# Mutating a minibinder against a phosphoribosyltransferase domain

The target was a phosphoribosyltransferase domain-containing protein from the Microgenomates group of bacteria, and the binder was a helical minibinder of 73 residues.

Target sequence: MGLWEEEQICPACRRASRYGLKHKYCHEPYGLDGLICLWAYEGLAQKIIKKAKYKHHFDFLSALLVHSSWFTVRPEFGYFLKFLETKPVIVPVPLHPKRLRERGFNQALIISKIFSQIWHLELNDCLMRVKDTGHQVGRTRSERLLALENAFDITPRPPLDPRGGANILLVDDVWTTGATMNECCKTLKKAGVKEVWGLVLAR

Starting binder: MSESIAEVIEKFLGDSNDEELRKEFREAAEKLDDKTILKIALEAFVKFADTGEFDPKEFFKSIVESMKKELEQ

The predicted pose of the binder on its target:
């Protein structure tokens, strides 16, 4: 069973982008400026993400997956590393309250804490899901995007830069269609943030 | 300097185990590359996740046993 590094893509069109940058010709209002994917969502990475039921399982396994992805230099991280030099605030993608009650933890928050410690970045858990979007299974991409419209809000005044223009690192465990992360990014950009990169364990 | 895979494993699992088992772990880890140690730890977790219980002490023992078996080959 394998553990495979993932190819980087443009978050707007989902086609190859060596450094994870949004292509200059892909204009999407309020969209992600870049995306980094650590692992292919298959083999061990997929099993670990699916099988980790308890917070302590995911704490350990996400620590292993995150630390191992940064032991070797990966050239495709070059622009992302320059983005990190701007000291972005880490924001986890929120889990729906029903899913949070069932699971007992938000995987994105655990991953966000690890990166906050590794890179000494502020973590702000400021997004909340305010709309029950139902199950996404069986929906087209267009139907998923419509269901997520206005699904997120920013909690009462997080410690973001009061002048606006903060850079954001938006973190989740898995990228599938990108619909959830794109809507989170839209919410943040409408609130006045500057650049937003996404970071996921697996795609 | 970033943490090694072995340091992460011991940090999460080793504190609840006796010092002799931790010494065996470190000795085995010195003889294996990080990629092999990572794969052993992840595969051991997949097995333990299927049982529905997670005992850090038994999990750490399982990792050490698998590392020692790898070194015998």
């Amino acid at each position: 069973m394998g553990l495979w590094e993932e190819e980087q893509i443009c978050p707007a069109c989902r086609r190859a982008s060596r450094y994870g940058l949004k292509h200059k010709y892909c204009h999407e209002p309020y969209g992600l400026d870049g995306l980094i994917c650590l692992w292919a969502y298959e083999g061990l990475a997929q099993k670990i993400i699916k099988k980790a039921k308890y917070k302590h399982h995911f704490d350990f396994l996400s620590a292993l997956l995150v630390h191992s992805s940064w032991f070797t230099v990966r050239p495709e991280f070059g622009y992302f590393l320059k983005f990190l030099e701007t000291k972005p605030v880490i924001v986890p993608v929120p889990l729906h309250p029903k899913r949070l009650r069932e699971r007992g933890f938000n995987q994105a928050l655990i991953i966000s804490k690890i990166f906050s410690q590794i890179w000494h970045l502020e973590l702000n858990d400021c997004l909340m899901r305010v709309k029950d979007t139902g199950h996404q299974v069986g929906r087209t991409r267009s139907e998923r995007l419509l269901a997520l419209e206005n699904a997120f809000d920013i909690t009462p005044r997080p410690p973001l830069d009061p002048r606006g223009g903060a850079n954001i690192l938006l973190v989740d465990d898995v990228w599938t269609t990108g619909a959830t992360m794109n809507e989170c990014c839209k919410t943040l950009k409408k609130a006045g943030v500057k650049e937003v990169w996404g970071l996921v364990l697996a795609r | 300097m970033s943490e090694s895979i072995a340091e992460v494993i011991e940090k999460f699992l080793g504190d609840s185990n006796d010092e002799e088992l931790r010494k065996e772990f470190r000795e085995a880890a010195e003889k294996l590359d990080d990629k092999t140690i990572l794969k052993i730890a992840l595969e051991a977790f997949v097995k333990f996740a299927d049982t529905g219980e997670f005992d850090p002490k038994e999990f750490f023992k399982s990792i050490v046993e698998s590392m020692k078996k790898e070194l015998e080959q």

The site was largely helical. On the target, Leu44, Ile48, Phe60, Leu61 and Leu64 formed a hydrophobic surface bordered by Lys47, Lys51, His57, Asp59 and His67. The binder met it mainly with its first and third helices.

All structures and outcomes here were model predictions, and none was checked by experiment. Each step mutated the parent sequence, meaning the best binder up to that point, and was compared with it.

## Step 1: Positions 12 and 54

Mutating Phe12 to Glu and Phe54 to Met was predicted to destabilize the complex. Phe12, in helix 1, had rested against target Asp59, Phe60 and Ala63, and the loop residue Phe54 against target His57. The variant could not be placed reliably, but an acid beside Asp59 was a plausible liability.

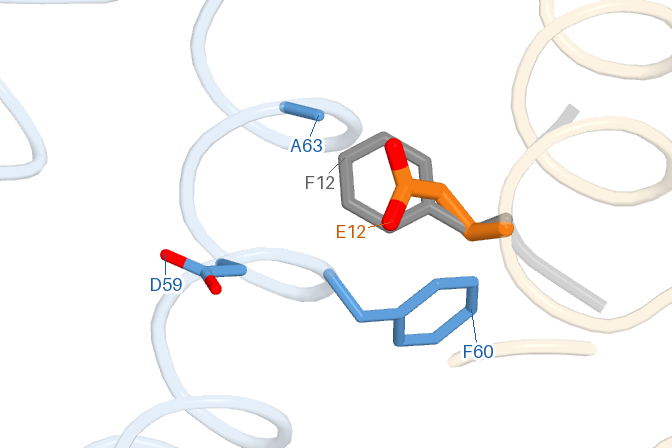
Phe12 to Glu near target Asp59, Phe60 and Ala63, with the old side chain gray, the new one orange and target residues blue. In every panel, a dashed line is a polar contact in that particular model; the text counts only contacts that most of the models share.

## Step 2: Positions 9, 13 and 49

Ile9 to Met, Leu13 to Gly and Ala49 to Tyr scored far below the parent sequence. Ile9 and Leu13 had covered target Phe60, while Ala49, in helix 3, adjoined target Lys51. No dependable binding mode emerged. Glycine may have loosened helix 1, or tyrosine may have lacked room.

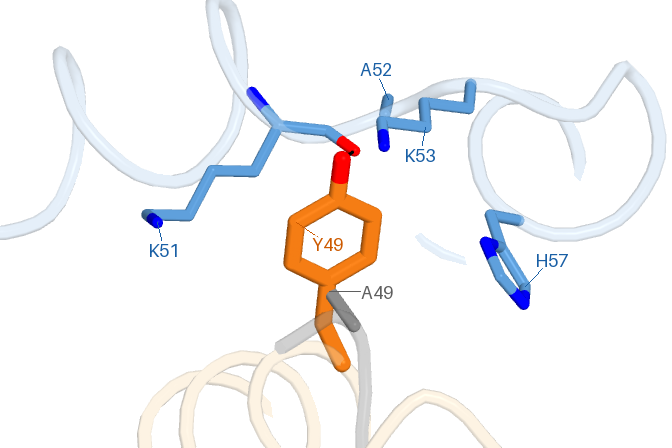
Ala49 to Tyr, with target Lys51, Ala52, Lys53 and His57.

## Step 3: Position 46

Val46 to Asp was predicted to strengthen binding. In helix 3, valine had offered only nonpolar contact to target Lys47 and Lys51. Aspartate formed salt bridges with both and a hydrogen bond to the Lys51 backbone, so charge pairing probably explained the gain. This variant became the parent sequence.

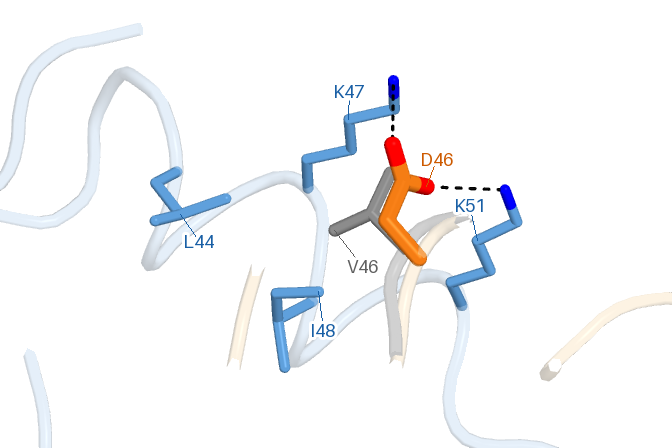
Val46 to Asp, with target Leu44, Lys47, Ile48 and Lys51.

## Step 4: Positions 39 and 45

Lys39 to Leu with Phe45 to Leu, both in helix 3, was predicted to stabilize the complex. Position 39 traded a hydrogen bond to the target's Met1 backbone for contact with target Leu3. Leu45 kept target Ile48, His57 and Leu61, exchanging Ala52 for Phe60. Binder Ala41 and Leu42 also reached target Leu64 and Leu65, respectively, suggesting a snugger fit. Both mutations were carried forward, their separate contributions unknown.

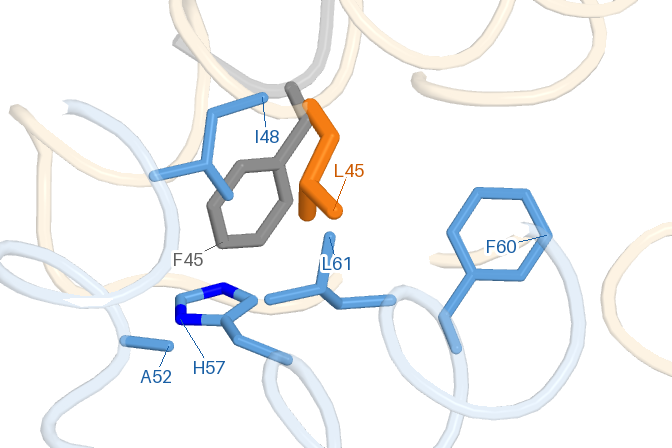
Phe45 to Leu, with target Ile48, Ala52, His57, Phe60 and Leu61.

## Step 5: Positions 9, 35 and 50

Ile9 to Leu, Lys35 to Arg and Asp50 to Arg were predicted to weaken binding greatly. The binder adopted a different pose: position 9 left target Phe60, Arg35 paired with target Asp59, and Arg50 met target Ser69, Trp70 and Val73. Reversing the charge that had paired with target Lys51 may have driven the move.

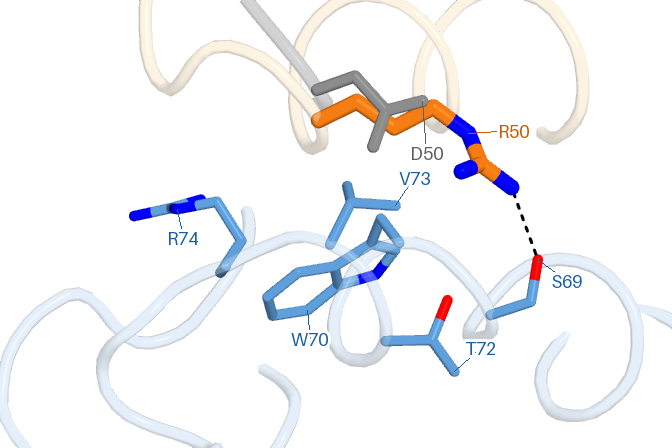
Asp50 to Arg, with the old binder overlaid on the new pose beside target Ser69, Trp70, Thr72, Val73 and Arg74.

## Step 6: Positions 54 and 63

Phe54 to Tyr with Ile63 to Met scored below the parent sequence. Tyr54 kept target His56 but lost His57, and position 63, in helix 4, gave up a glancing contact with target Phe60. Binder Glu3 and Ile5 also lost target His67 and Ser68, respectively. These losses apparently outweighed small gains elsewhere.

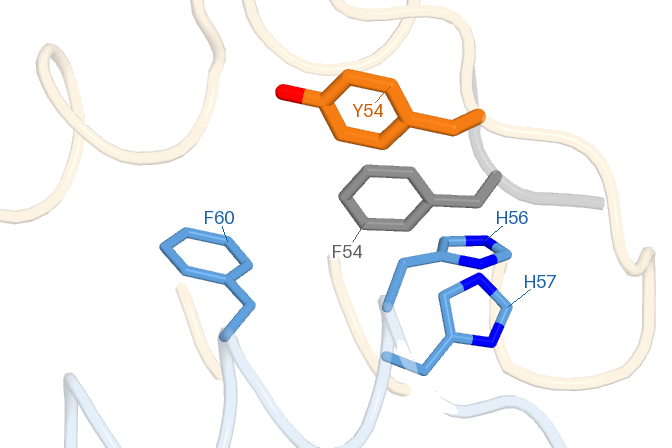
Phe54 to Tyr, with target His56, His57 and Phe60.

## Step 7: Positions 42 and 49

Leu42 to Val and Ala49 to Pro were predicted to destabilize the complex severely. The shorter Val42 retained target Leu44 and Ile48 and gained Lys47, but no longer reached Leu3, Leu64 or Leu65. Pro49 lost target Lys51 and, lacking a backbone amide hydrogen, may have distorted the end of helix 3.

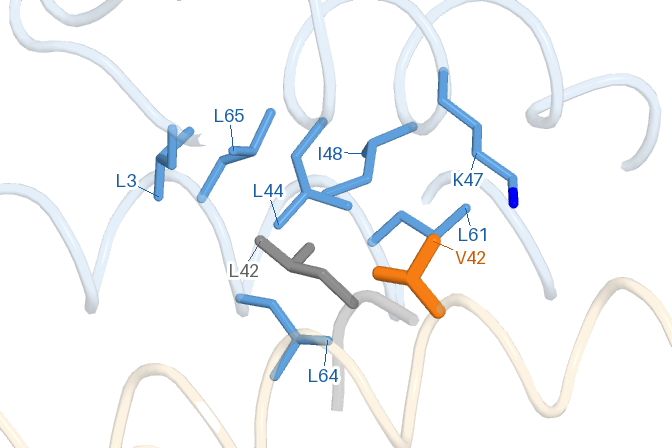
Leu42 to Val, with target Leu3, Leu44, Lys47, Ile48, Leu61, Leu64 and Leu65.

## Step 8: Positions 34 and 35

Asp34 to Trp with Lys35 to Val scored far below the parent sequence, leaving the binder's placement uncertain. Neither original helix 3 residue had held a lasting contact with the target, so the contacts did not explain the drop.

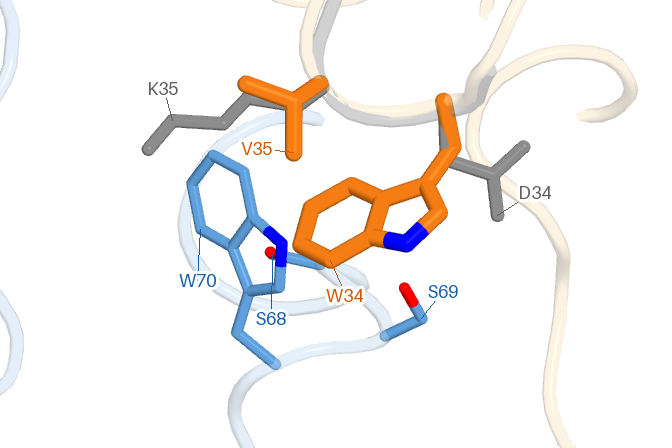
Asp34 to Trp and Lys35 to Val, overlaid on the parent's pose near target Ser68, Ser69 and Trp70.

## Step 9: Positions 45 and 48

Predicted binding weakened sharply with Leu45 to Lys and Phe48 to Ala, and no reliable arrangement was found. Leu45 had nestled among target Ile48, His57, Phe60 and Leu61, where burying a charge was probably costly. Phe48 had only grazed target His57, though it may have supported the binder's fold.

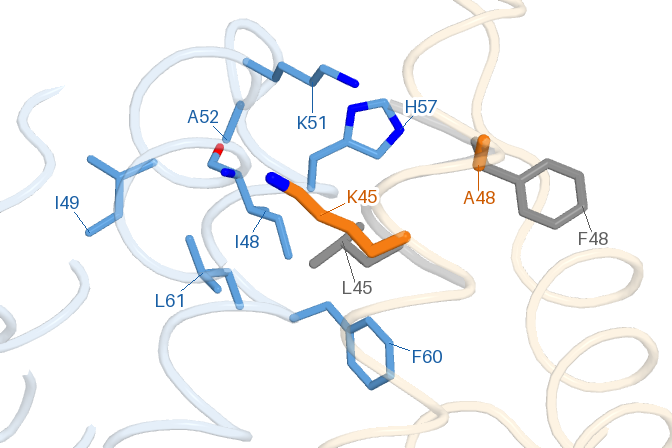
Leu45 to Lys and Phe48 to Ala, overlaid on the parent's pose with target Ile48, Ile49, Lys51, Ala52, His57, Phe60 and Leu61.

## Step 10: Positions 13, 35 and 42

Leu13 to Met, Lys35 to Leu and Leu42 to Trp scored below the parent sequence. The pose shifted, with Met13 losing target Phe60 and Leu35 finding target Leu44. Trp42 kept target Ile48 but otherwise moved to Lys51, His57, Phe60 and Leu61, perhaps because its ring could not fit leucine's space.

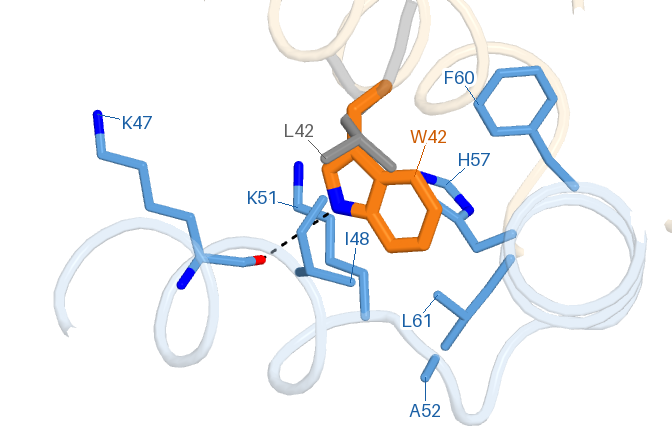
Leu42 to Trp, with the old binder overlaid on the new pose beside target Lys47, Ile48, Lys51, Ala52, His57, Phe60 and Leu61.

## Step 11: Positions 12 and 45

Phe12 to Leu with Leu45 to Tyr was predicted to destabilize the complex substantially. Leu12 held target Phe60 but lost Asp59 and Ala63. Tyr45 gained a hydrogen bond to target His57 but lost Phe60. Binder Ala41 and Leu42 also lost target Leu64 and Leu65, respectively, as though tyrosine had nudged helix 3 outward.

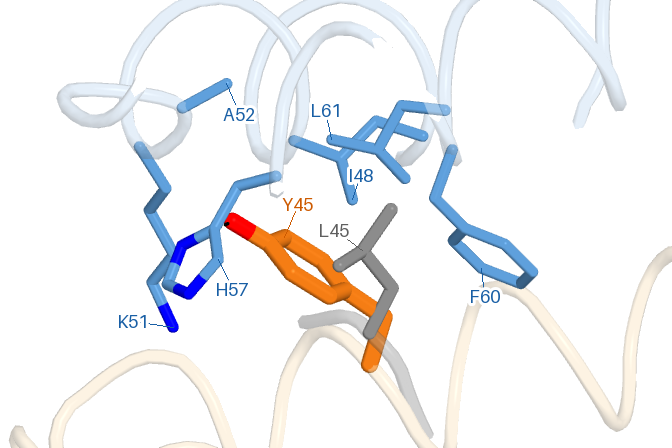
Leu45 to Tyr, with target Ile48, Lys51, Ala52, His57, Phe60 and Leu61.

## Step 12: Positions 12 and 45

Phe12 to Tyr with Leu45 to Tyr scored below the parent sequence. Tyr45 behaved as before, but Tyr12 preserved the contacts with target Asp59, Phe60 and Ala63. Only position 12 differed from step 11, so the milder decline suggested that an aromatic ring suited it better than leucine.

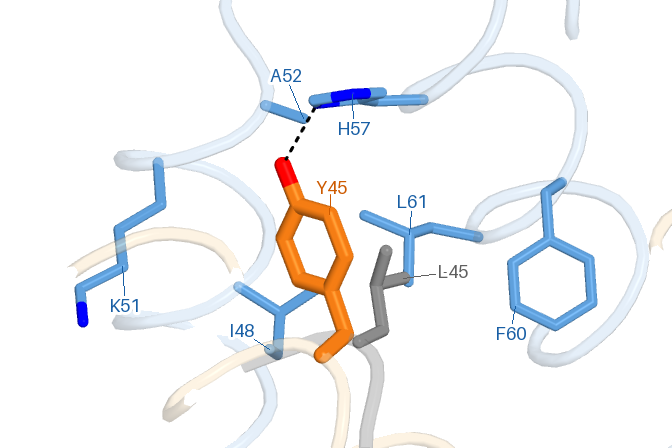
Leu45 to Tyr, with target Ile48, Lys51, Ala52, His57, Phe60 and Leu61.

## Step 13: Positions 35 and 45

Lys35 to Phe and Leu45 to Ile were predicted to weaken binding considerably, and the pose was unresolved. Lys35 had lacked a stable target partner. Isoleucine branches closer to the backbone than leucine and may have fitted poorly between target Ile48 and Phe60, but either mutation could have been responsible.

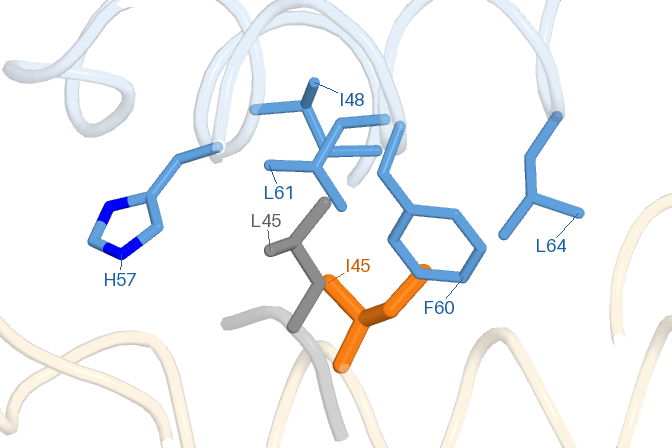
Leu45 to Ile, with target Ile48, His57, Phe60, Leu61 and Leu64.

## Step 14: Positions 45 and 50

Leu45 to Lys with Asp50 to Tyr scored far below the parent sequence, without a trustworthy pose. As in step 9, a charge replaced a leucine facing hydrophobic target residues. Tyrosine also could not reproduce Asp50's salt bridge to target Lys51.

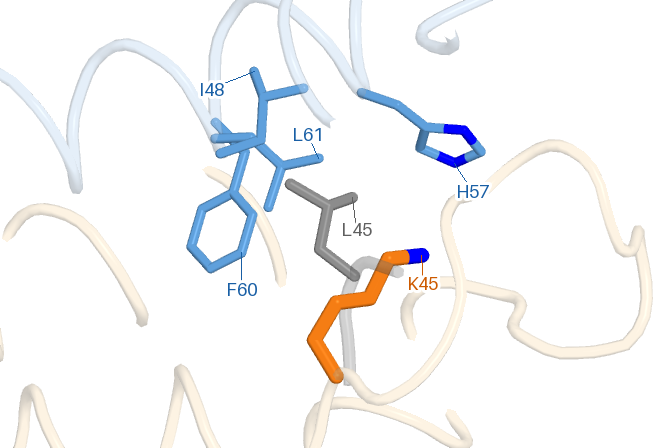
Leu45 to Lys, with target Ile48, His57, Phe60 and Leu61.

## Step 15: Positions 1, 34 and 54

Met1 to Ser, Asp34 to Glu and Phe54 to Tyr were predicted to stabilize the complex. Position 1 still made no lasting contact, while the longer Glu34 reached target Phe71. Binder Glu3 gained a hydrogen bond involving the backbone with target His67, and Ile5 met target Leu64. Tyr54 kept only target His56, as in step 6, so the accompanying mutations probably accounted for the opposite outcomes. All three were carried forward.

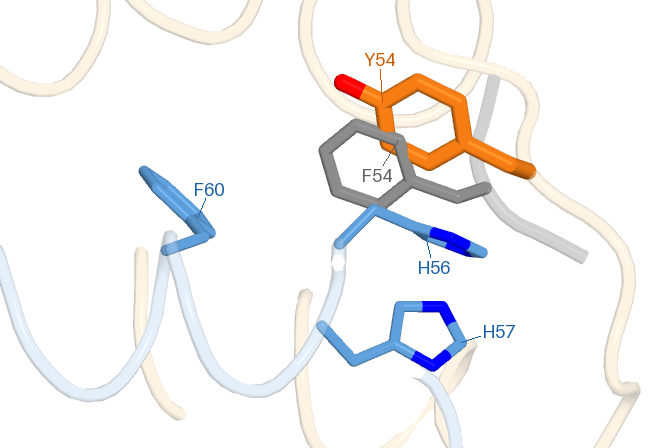
Phe54 to Tyr, with target His56, His57 and Phe60.

## Step 16: Positions 48 and 59

Phe48 to His with Phe59 to Met scored above the parent sequence. His48 merely brushed target His57, as phenylalanine had. In helix 4, Met59 reached target Phe60, a contact the parent sequence lacked, and binder Val8 regained target Leu64. Flexible methionine may have fitted Phe60 more readily, although it was not tested alone. Both mutations were kept.

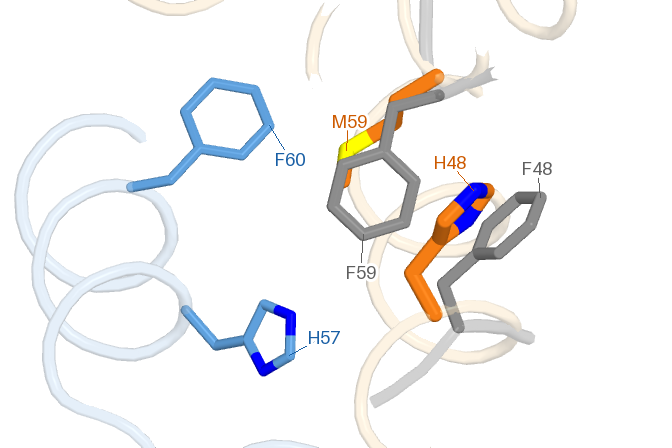
Phe59 to Met and Phe48 to His, with target His57 and Phe60.

## What the predictions favored

The best design combined the mutations from steps 3, 4, 15 and 16. It scored far above the starting binder, and its interface was predicted with confidence.

Final binder: SSESIAEVIEKFLGDSNDEELRKEFREAAEKLDEKTILLIALEALDKHADTGEYDPKEMFKSIVESMKKELEQ

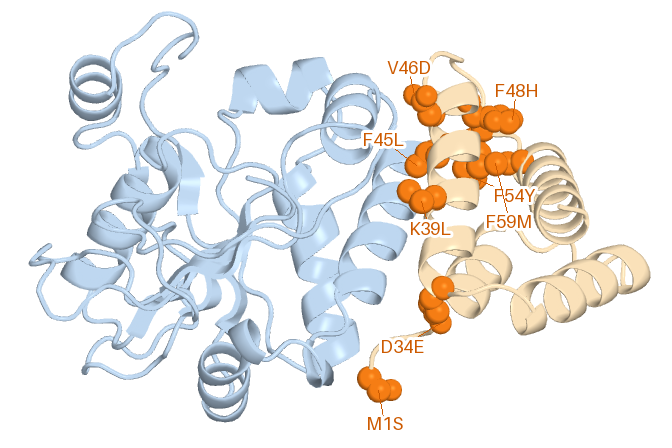
The final complex, with the target pale blue, the binder pale orange and side chains that differ from the start as orange spheres.

The predictions favored hydrophobic coverage of the site's center. Binder Val8, Ile9, Phe12, Leu13 and Met59 surrounded target Phe60, with an aromatic ring preferred at position 12. Leu38, Leu42 and Leu45 covered the surface spanning target Leu3, Ile48, Leu61 and Leu64. At the edge, acidic Asp46 matched target Lys47 and Lys51, with Asp50 also pairing with Lys51 and small Ala49 alongside. Asp46 had the clearest support, being the only mutation tested alone.

The warnings came from combined mutations and were less certain. The predictions argued against charge at binder positions 12 or 45, glycine at 13, proline or tyrosine at 49, and losing the acid at 50. They also disfavored replacing leucine at 42 or 45 with bulky aromatics or side chains branched near the backbone.